Designing a minibinder for the bacterial ribosome-associated translation inhibitor RaiA

Target sequence: MKLTITSRHFKAGEELESLVREALEHVRSFHDGVIGADVVLERANNACSAEFVLKLNGKTLVAKETAEDFFKAIHGAREALVRQIRKLKTKEQRWER

Starting binder: LLRYIVATYRTILALADLRDYMRDELGASEAELQAVQNVIDALSRILIPLIEMAEEERRRREGNQ

A model of the two together, with the target as the first chain:
Amino acid sequence: MKLTITSRHFKAGEELESLVREALEHVRSFHDGVIGADVVLERANNACSAEFVLKLNGKTLVAKETAEDFFKAIHGAREALVRQIRKLKTKEQRWER
Amino acid sequence: LLRYIVATYRTILALADLRDYMRDELGASEAELQAVQNVIDALSRILIPLIEMAEEERRRREGNQ
């Protein structure tokens, strides 16, 4: 899938980029329609945020988490996306006729 | 260091899948689901310092530029 990672006000290292990639490949495993994702990582004051914009066919799912560190922000955003994908798949199965 | 960080996170992801399977397919109790979550939380506590250590070393190198 196409993955874009943007870091605001800091430079993300390969460790964070690898975590984002692992999280999104995991999310992709829940839905065949995932085309790609845009991720914004931002460090501001004492907080870290991760915003995941997941692109599917004709739809976009967004999750943003703010936490004490980037791992918690990334992991939380992944969990929010998984919840949204599960709800979306339930709707799609009812509407695929 | 990167290998250990990635391997730990992949383990966390696998446990999240197990927790979800236990909840959705096996009807596990809240206590059973919490037990799996506790393992996830413990691994997260291990992973976070490794990420911070790697990030701090990078900042030191790049802060001289």
């Amino acid at each position: 899938m196409k993955l874009t990672i943007t870091s605001r006000h800091f430079k993300a290292g390969e460790e964070l980029e690898s975590l984002v990639r692992e999280a999104l490949e995991h999310v992709r495993s829940f839905h065949d329609g995932v085309i790609g994702a845009d991720v914004v990582l931002e460090r501001a004051n004492n907080a870290c945020s991760a915003e995941f914009v997941l692109k599917l066919n004709g739809k976009t799912l967004v999750a943003k988490e703010t936490a004490e560190d980037f791992f918690k922000a990334i992991h939380g955003a992944r969990e929010a996306l998984v919840r949204q994908i599960r709800k979306l798949k339930t709707k799609e199965q009812r509407w695929e006729r | 260091l990167l290998r250990y960080i990635v391997a730990t996170y992949r383990t966390i992801l696998a446990l999240a899948d197990l927790r979800d399977y236990m909840r959705d397919e096996l009807g596990a109790s809240e206590a059973e689901l919490q037990a799996v979550q506790n393992v996830i939380d413990a691994l997260s506590r291990i992973l976070i310092p490794l990420i911070e250590m790697a990030e701090e070393e990078r900042r030191r190198r790049e802060g001289n530029q």

The structures and binding effects described here may be plausible, but all are computed and none has been measured.

1. V6, in the binder's first helix, rests against target E22. What does V6->Y do to the starting design? Prediction: The variant ranks worse and is dropped. Tyrosine hydrogen-bonds to target S18 but leaves E22, while binder Y9 loses target H75 and binder L2 loses target E14. The large ring probably disturbs how the helix sits.

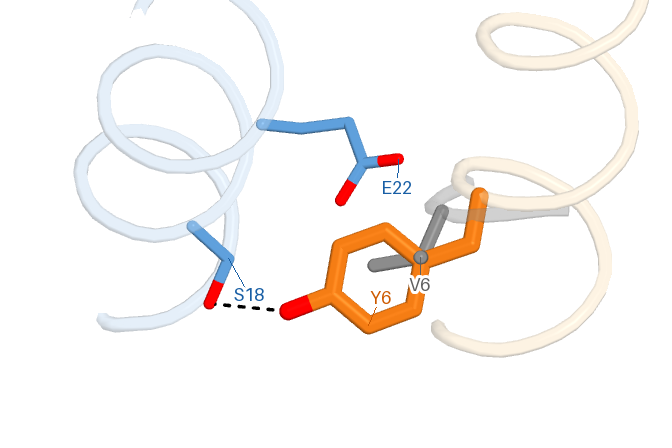
V6->Y near target S18 and E22, with the old side chain gray, the new one orange and target residues blue. Throughout, dashed lines are the polar contacts of just the one model drawn; only those that persist from model to model count as bonds in the text.

2. E55, in the binder's second helix, forms a salt bridge with target R43. How does the neutral substitution E55->Q fare? Prediction: It is expected to enhance affinity, and this variant becomes the current lead. Q55 gives up the bridge and lies against target E15. Binder R58 gains a hydrogen bond to the backbone of target K11, though binder I5 loses E15. Removing a negative charge near the acidic E15 may be worth more than the bridge.

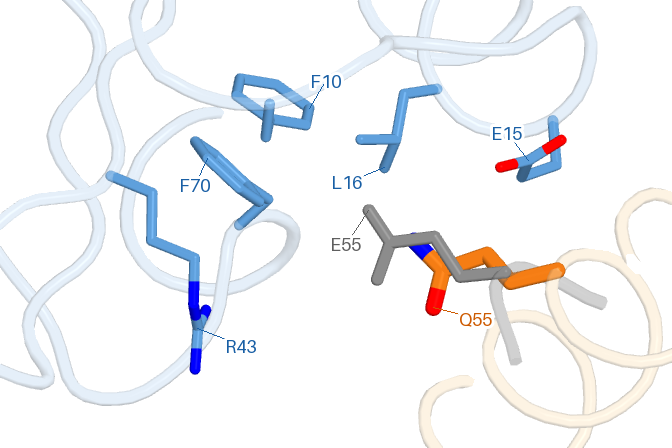
E55->Q with target F10, E15, L16, R43 and F70.

3. Binder V6 still touches target E22 in the current lead. Does the extra carbon of V6->I matter? Prediction: The ranking is about the same, so valine stays. Isoleucine keeps E22 and also reaches target S18. A compact branched side chain seems to fit here, but the added contact brings no evident benefit.

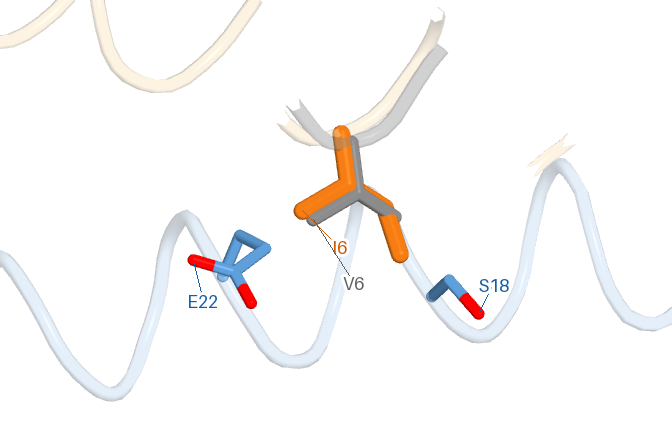
V6->I with target S18 and E22.

4. Binder V6 meets target E22, whereas V39, in the second helix, has no steady partner on the target. What happens when V6->I is combined with V39->I? Prediction: The score hardly moves, and neither substitution is kept. I6 again touches S18 and E22, and I39 remains out of contact. Binder R58 loses its hydrogen bond to the target K11 backbone, which suggests that this bond is not essential.

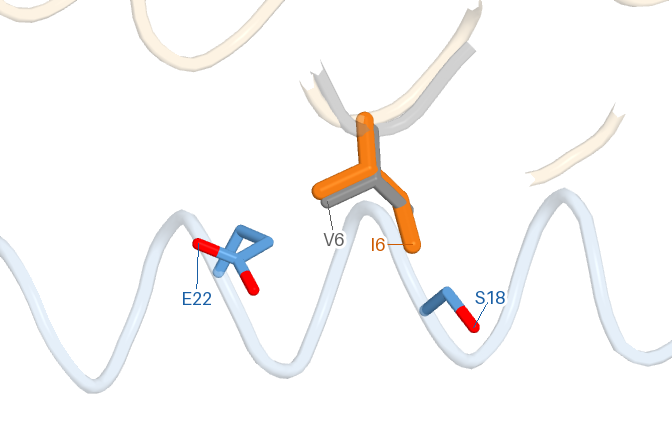
V6->I with target S18 and E22.

5. R19, in the binder's first helix, forms a salt bridge with target E79 but also sits near the positive target R78. What follows from R19->Y? Prediction: Binding is predicted to weaken, and the current lead stands. Tyrosine finds no lasting contact with the target. The attraction to E79 apparently outweighs any repulsion from R78.

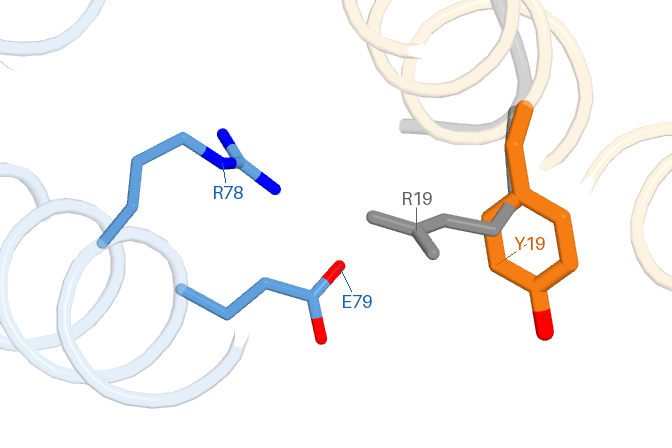
R19->Y with target R78 and E79.

6. I12, in the binder's first helix, lay against target F71 in the starting design. What is the effect of shortening it with I12->V? Prediction: The variant is level with the current lead and is not adopted. Valine only grazes target H75. The contact between I12 and F71 seems to contribute little, perhaps because other binder residues also cover that ring.

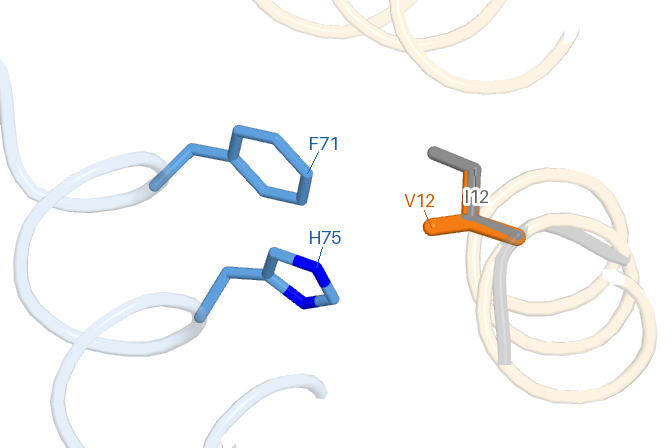
I12->V with target F71 and H75.

7. L2, at the start of the binder's first helix, leans on target E14. How does L2->M compare? Prediction: No real change in affinity is expected, and leucine remains. Methionine touches both E14 and E15 of the target, while binder I5 slips off target L19. Either nonpolar side chain can plausibly lie along the carbon atoms of a glutamate.

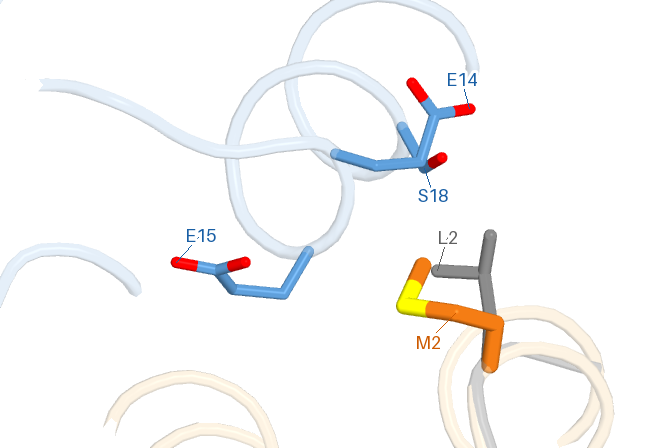
L2->M with target E14, E15 and S18.

8. The small A54, in the binder's second helix, sits against target E15. What comes of the larger, polar A54->N? Prediction: This variant is inferior by the score and is set aside. Asparagine still touches E15, but binder Q55 moves from E15 to hydrogen-bond with the backbone of target A12. Binder R58 loses its bond to the target K11 backbone, and binder R59 comes near the like-charged target R43. The extra bulk may shift this end of the helix.

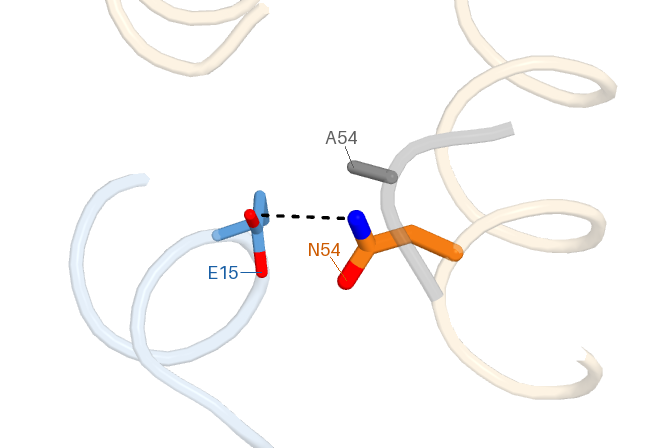
A54->N with target E15.

9. Binder L2 is in contact with target E14. How does the shorter, more polar L2->T perform? Prediction: It ranks worse, so the current lead is unchanged. Threonine merely brushes target E14, E15 and S18. Binder Q55 trades E15 for the target A12 backbone, binder I5 regains E15, and the distant bridge from binder R19 to target E79 disappears. Since methionine is tolerated, threonine may be too short to seat the helix well.

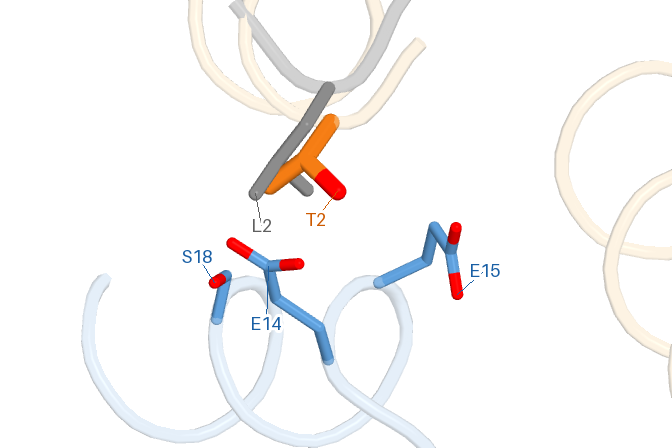
L2->T with target E14, E15 and S18.

10. R58, late in the binder's second helix, forms a salt bridge with target E15, touches G13 and hydrogen-bonds to the K11 backbone. What does reversing its charge with R58->D do? Prediction: The substitution is expected to reduce affinity and is discarded. Aspartate keeps none of these interactions and places a negative charge beside E15. Lost attraction and new repulsion probably both contribute.

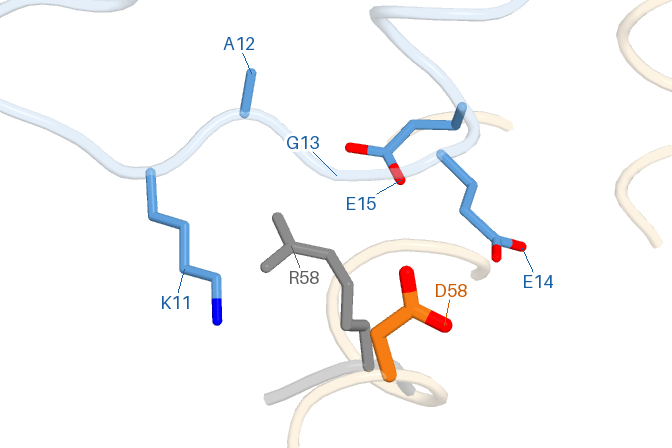
R58->D with target residues K11 through E15.

11. D20, in the binder's first helix, forms a salt bridge with target R86, while R45, in the second, makes no steady target contact. How do D20->H and R45->P fare together? Prediction: The pair is predicted to weaken binding and is not retained. H20 touches R86 with a hydrogen bond in place of the bridge, and P45 has no target partner. Binder R19 loses target E79, and binder S44 loses target F71. The missing charge could be responsible, but so could proline, which tends to disrupt helices.

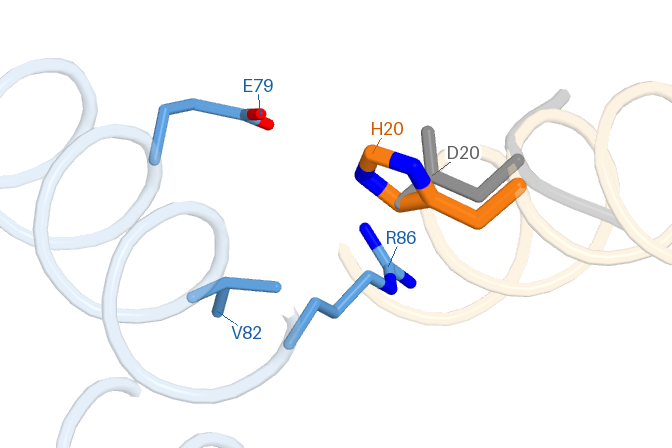
D20->H with target E79, V82 and R86.

12. Binder L2 and Q55 rest on the neighboring target glutamates E14 and E15, respectively. What is the result of L2->R with Q55->P? Prediction: By the score, the variant is inferior, and both substitutions are dropped. R2 gains a salt bridge to E14, but P55 falls out of contact. Binder I5 shifts from target L19 to E15, binder Y9 no longer nestles against target H75, and binder R58 loses the target K11 backbone. Proline may distort the second helix, although its effect cannot be separated from that of the arginine.

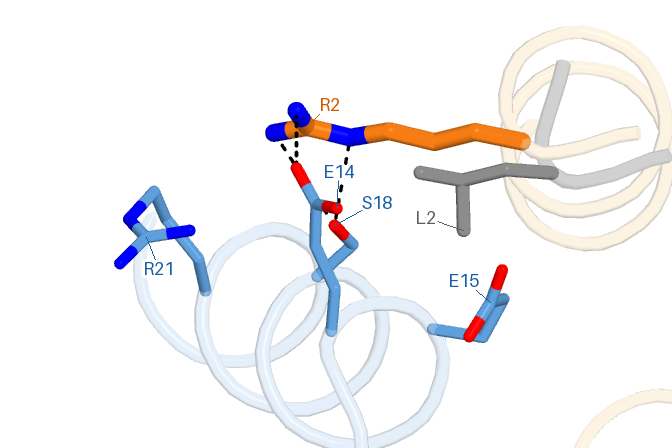
L2->R with target E14, E15, S18 and R21.

13. In the binder's second helix, L47 presses against target F71 and E62 forms a salt bridge with target K11. Do L47->I and E62->D alter the ranking? Prediction: It stays about even, and the current lead is retained. I47 holds on to F71, while the shorter D62 no longer reaches K11. That bridge, near the binder's end, appears dispensable.

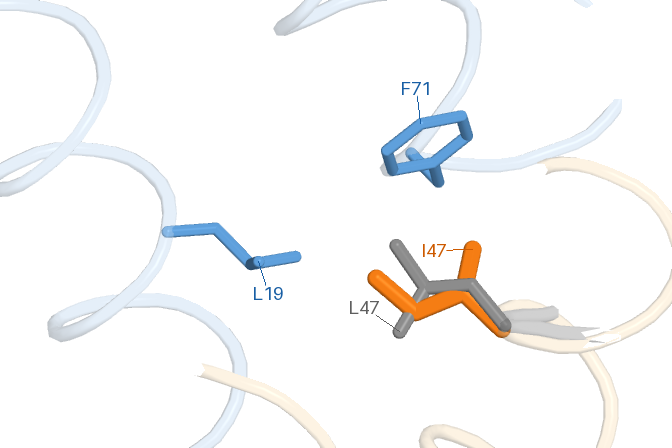
L47->I with target L19 and F71.

14. Binder L47 lies on the ring of target F71. What does L47->I do alone? Prediction: Modelled affinity is essentially unchanged, so leucine stays. Isoleucine preserves the contact, suggesting that either hydrophobic shape suits F71. It also makes it unlikely that opposing effects canceled in the previous variant.

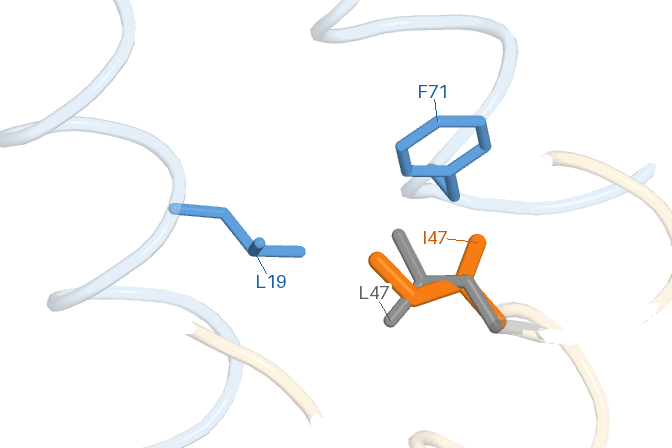
L47->I with target L19 and F71.

15. Neither Q37 nor G63, both in the binder's second helix, has a steady contact with the target. What happens with Q37->R and G63->A? Prediction: The variant is superior by the score and becomes the current lead, carrying both substitutions forward. Neither new residue engages the target, and binder I5 loses target L19, so the contacts do not explain the gain. Alanine favors helices more than glycine does, and arginine adds positive charge, but neither substitution is tested alone.

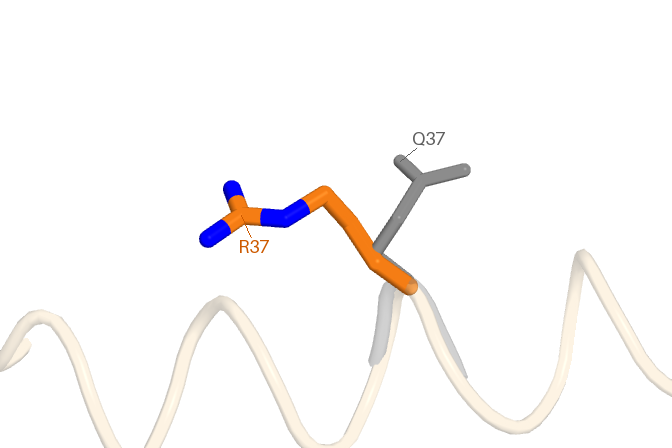
Q37->R, with no target residue close enough to be drawn.

16. Binder D20 pairs with target R86, and I51, in the second helix, touches the hydrophobic target residues L19 and F71. How does the current lead respond to D20->N and I51->M? Prediction: The variant ranks far worse and is rejected. N20 loses the salt bridge and scarcely meets R86. M51 keeps L19 but leaves F71 for target E15 and L16. Binder L13 also loses target E22, and binder R19 loses target E79. Disturbing a charged anchor and a hydrophobic one together may explain the large drop, though their shares are unknown.

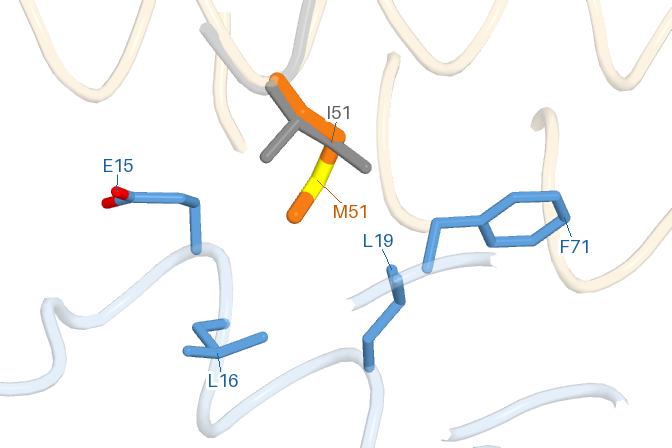
I51->M with target E15, L16, L19 and F71.

17. D17, in the binder's first helix, hydrogen-bonds to target H26, and binder Q55 lies against target E15. What do D17->N and Q55->L bring? Prediction: Reduced affinity is expected, and the current lead stays in place. N17 preserves the bond to H26, while L55 turns toward target F10, A12, L16 and F70. Binder I5 regains E15, but binder I51 loses target F71, Y9 fits less closely against target H75, and R58 loses the target K11 backbone. The new hydrophobic contacts may pull the binder out of position, though the lost charge at position 17 could also matter.

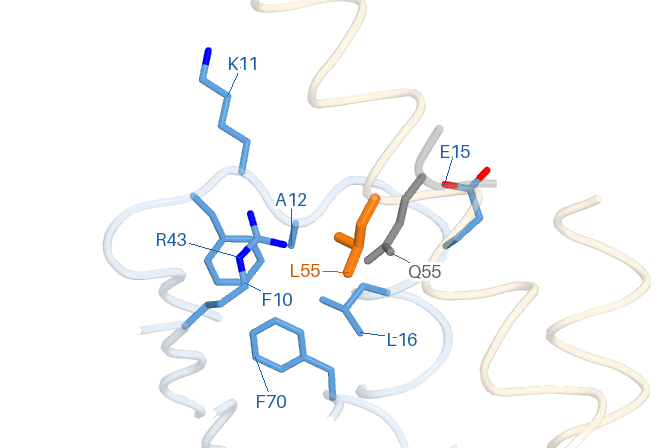
Q55->L with target F10, K11, A12, E15, L16, R43 and F70.

18. I48, in the binder's second helix, touches target D69, F71 and K72, while binder R58 engages target K11, G13 and E15. How does I48->K combined with R58->H compare? Prediction: Binding is predicted to weaken, so neither is kept. K48 stays on F71 and forms salt bridges with target E68 and D69, but it sits close to the positive K72. H58 retains G13, loses the K11 backbone and holds E15 by a hydrogen bond instead of a salt bridge. Binder Q55 moves from E15 to the target A12 backbone, and binder I5 picks up target E15 and L19. Repulsion from K72, the lost arginine or both may outweigh the new bridges.

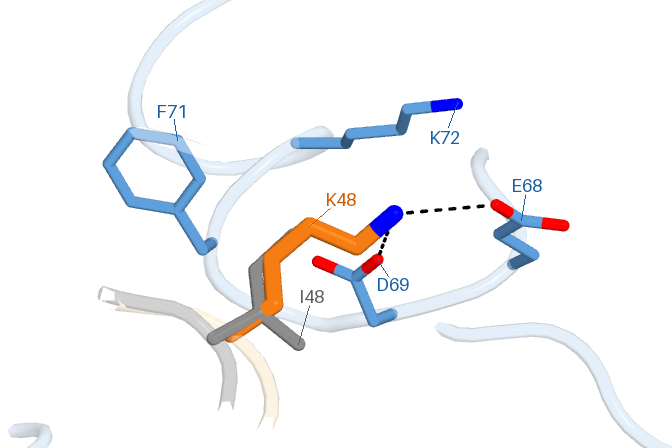
I48->K with target E68, D69, F71 and K72.

The best design overall is variant 15, which carries Q37->R, E55->Q and G63->A. It ranks far better than the starting design, and its interface is predicted with confidence.

Final binder: LLRYIVATYRTILALADLRDYMRDELGASEAELQAVRNVIDALSRILIPLIEMAQEERRRREANQ

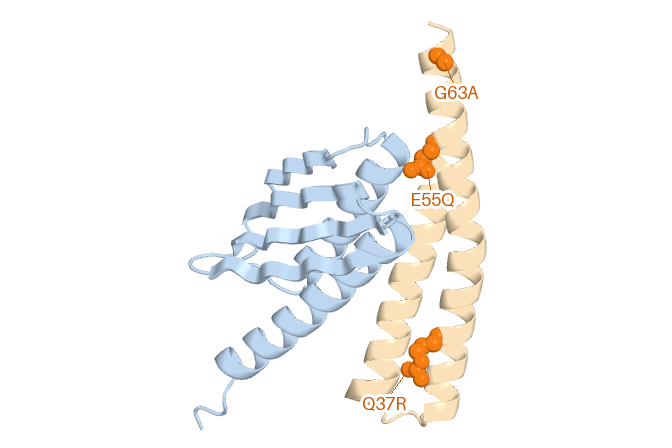
The final complex, with the target pale blue, the binder pale orange and the side chains that differ from the start as orange spheres.

The predictions favor a binder that covers target L19 and F71 with nonpolar side chains. Binder Y9 and I51 touch both, and I48 and either leucine or isoleucine at 47 also meet F71. Along the first helix, Y9 hydrogen-bonds to target H75, R10 pairs with E22, L13 touches E22, H26 and R78, and D17 hydrogen-bonds to H26. Y9, R10 and L13 are never substituted, so their importance is inferred from contacts alone.

Around this patch, the predictions favor complementary charges: binder R19 for target E79, R58 for E15 and, on evidence from paired substitutions only, D20 for R86. Near target E15, they prefer a small alanine at binder position 54 and neutral glutamine at 55. Leucine or methionine suits position 2, and valine or isoleucine suits position 6. Away from the interface, R37 and A63 are favored as a pair.

The substitutions to avoid are tyrosine at 6 or 19, threonine at 2, asparagine at 54, aspartate at 58 and, probably, proline within the second helix. A new salt bridge or extra hydrophobic contacts do not ensure a better prediction when existing interactions are lost along the way.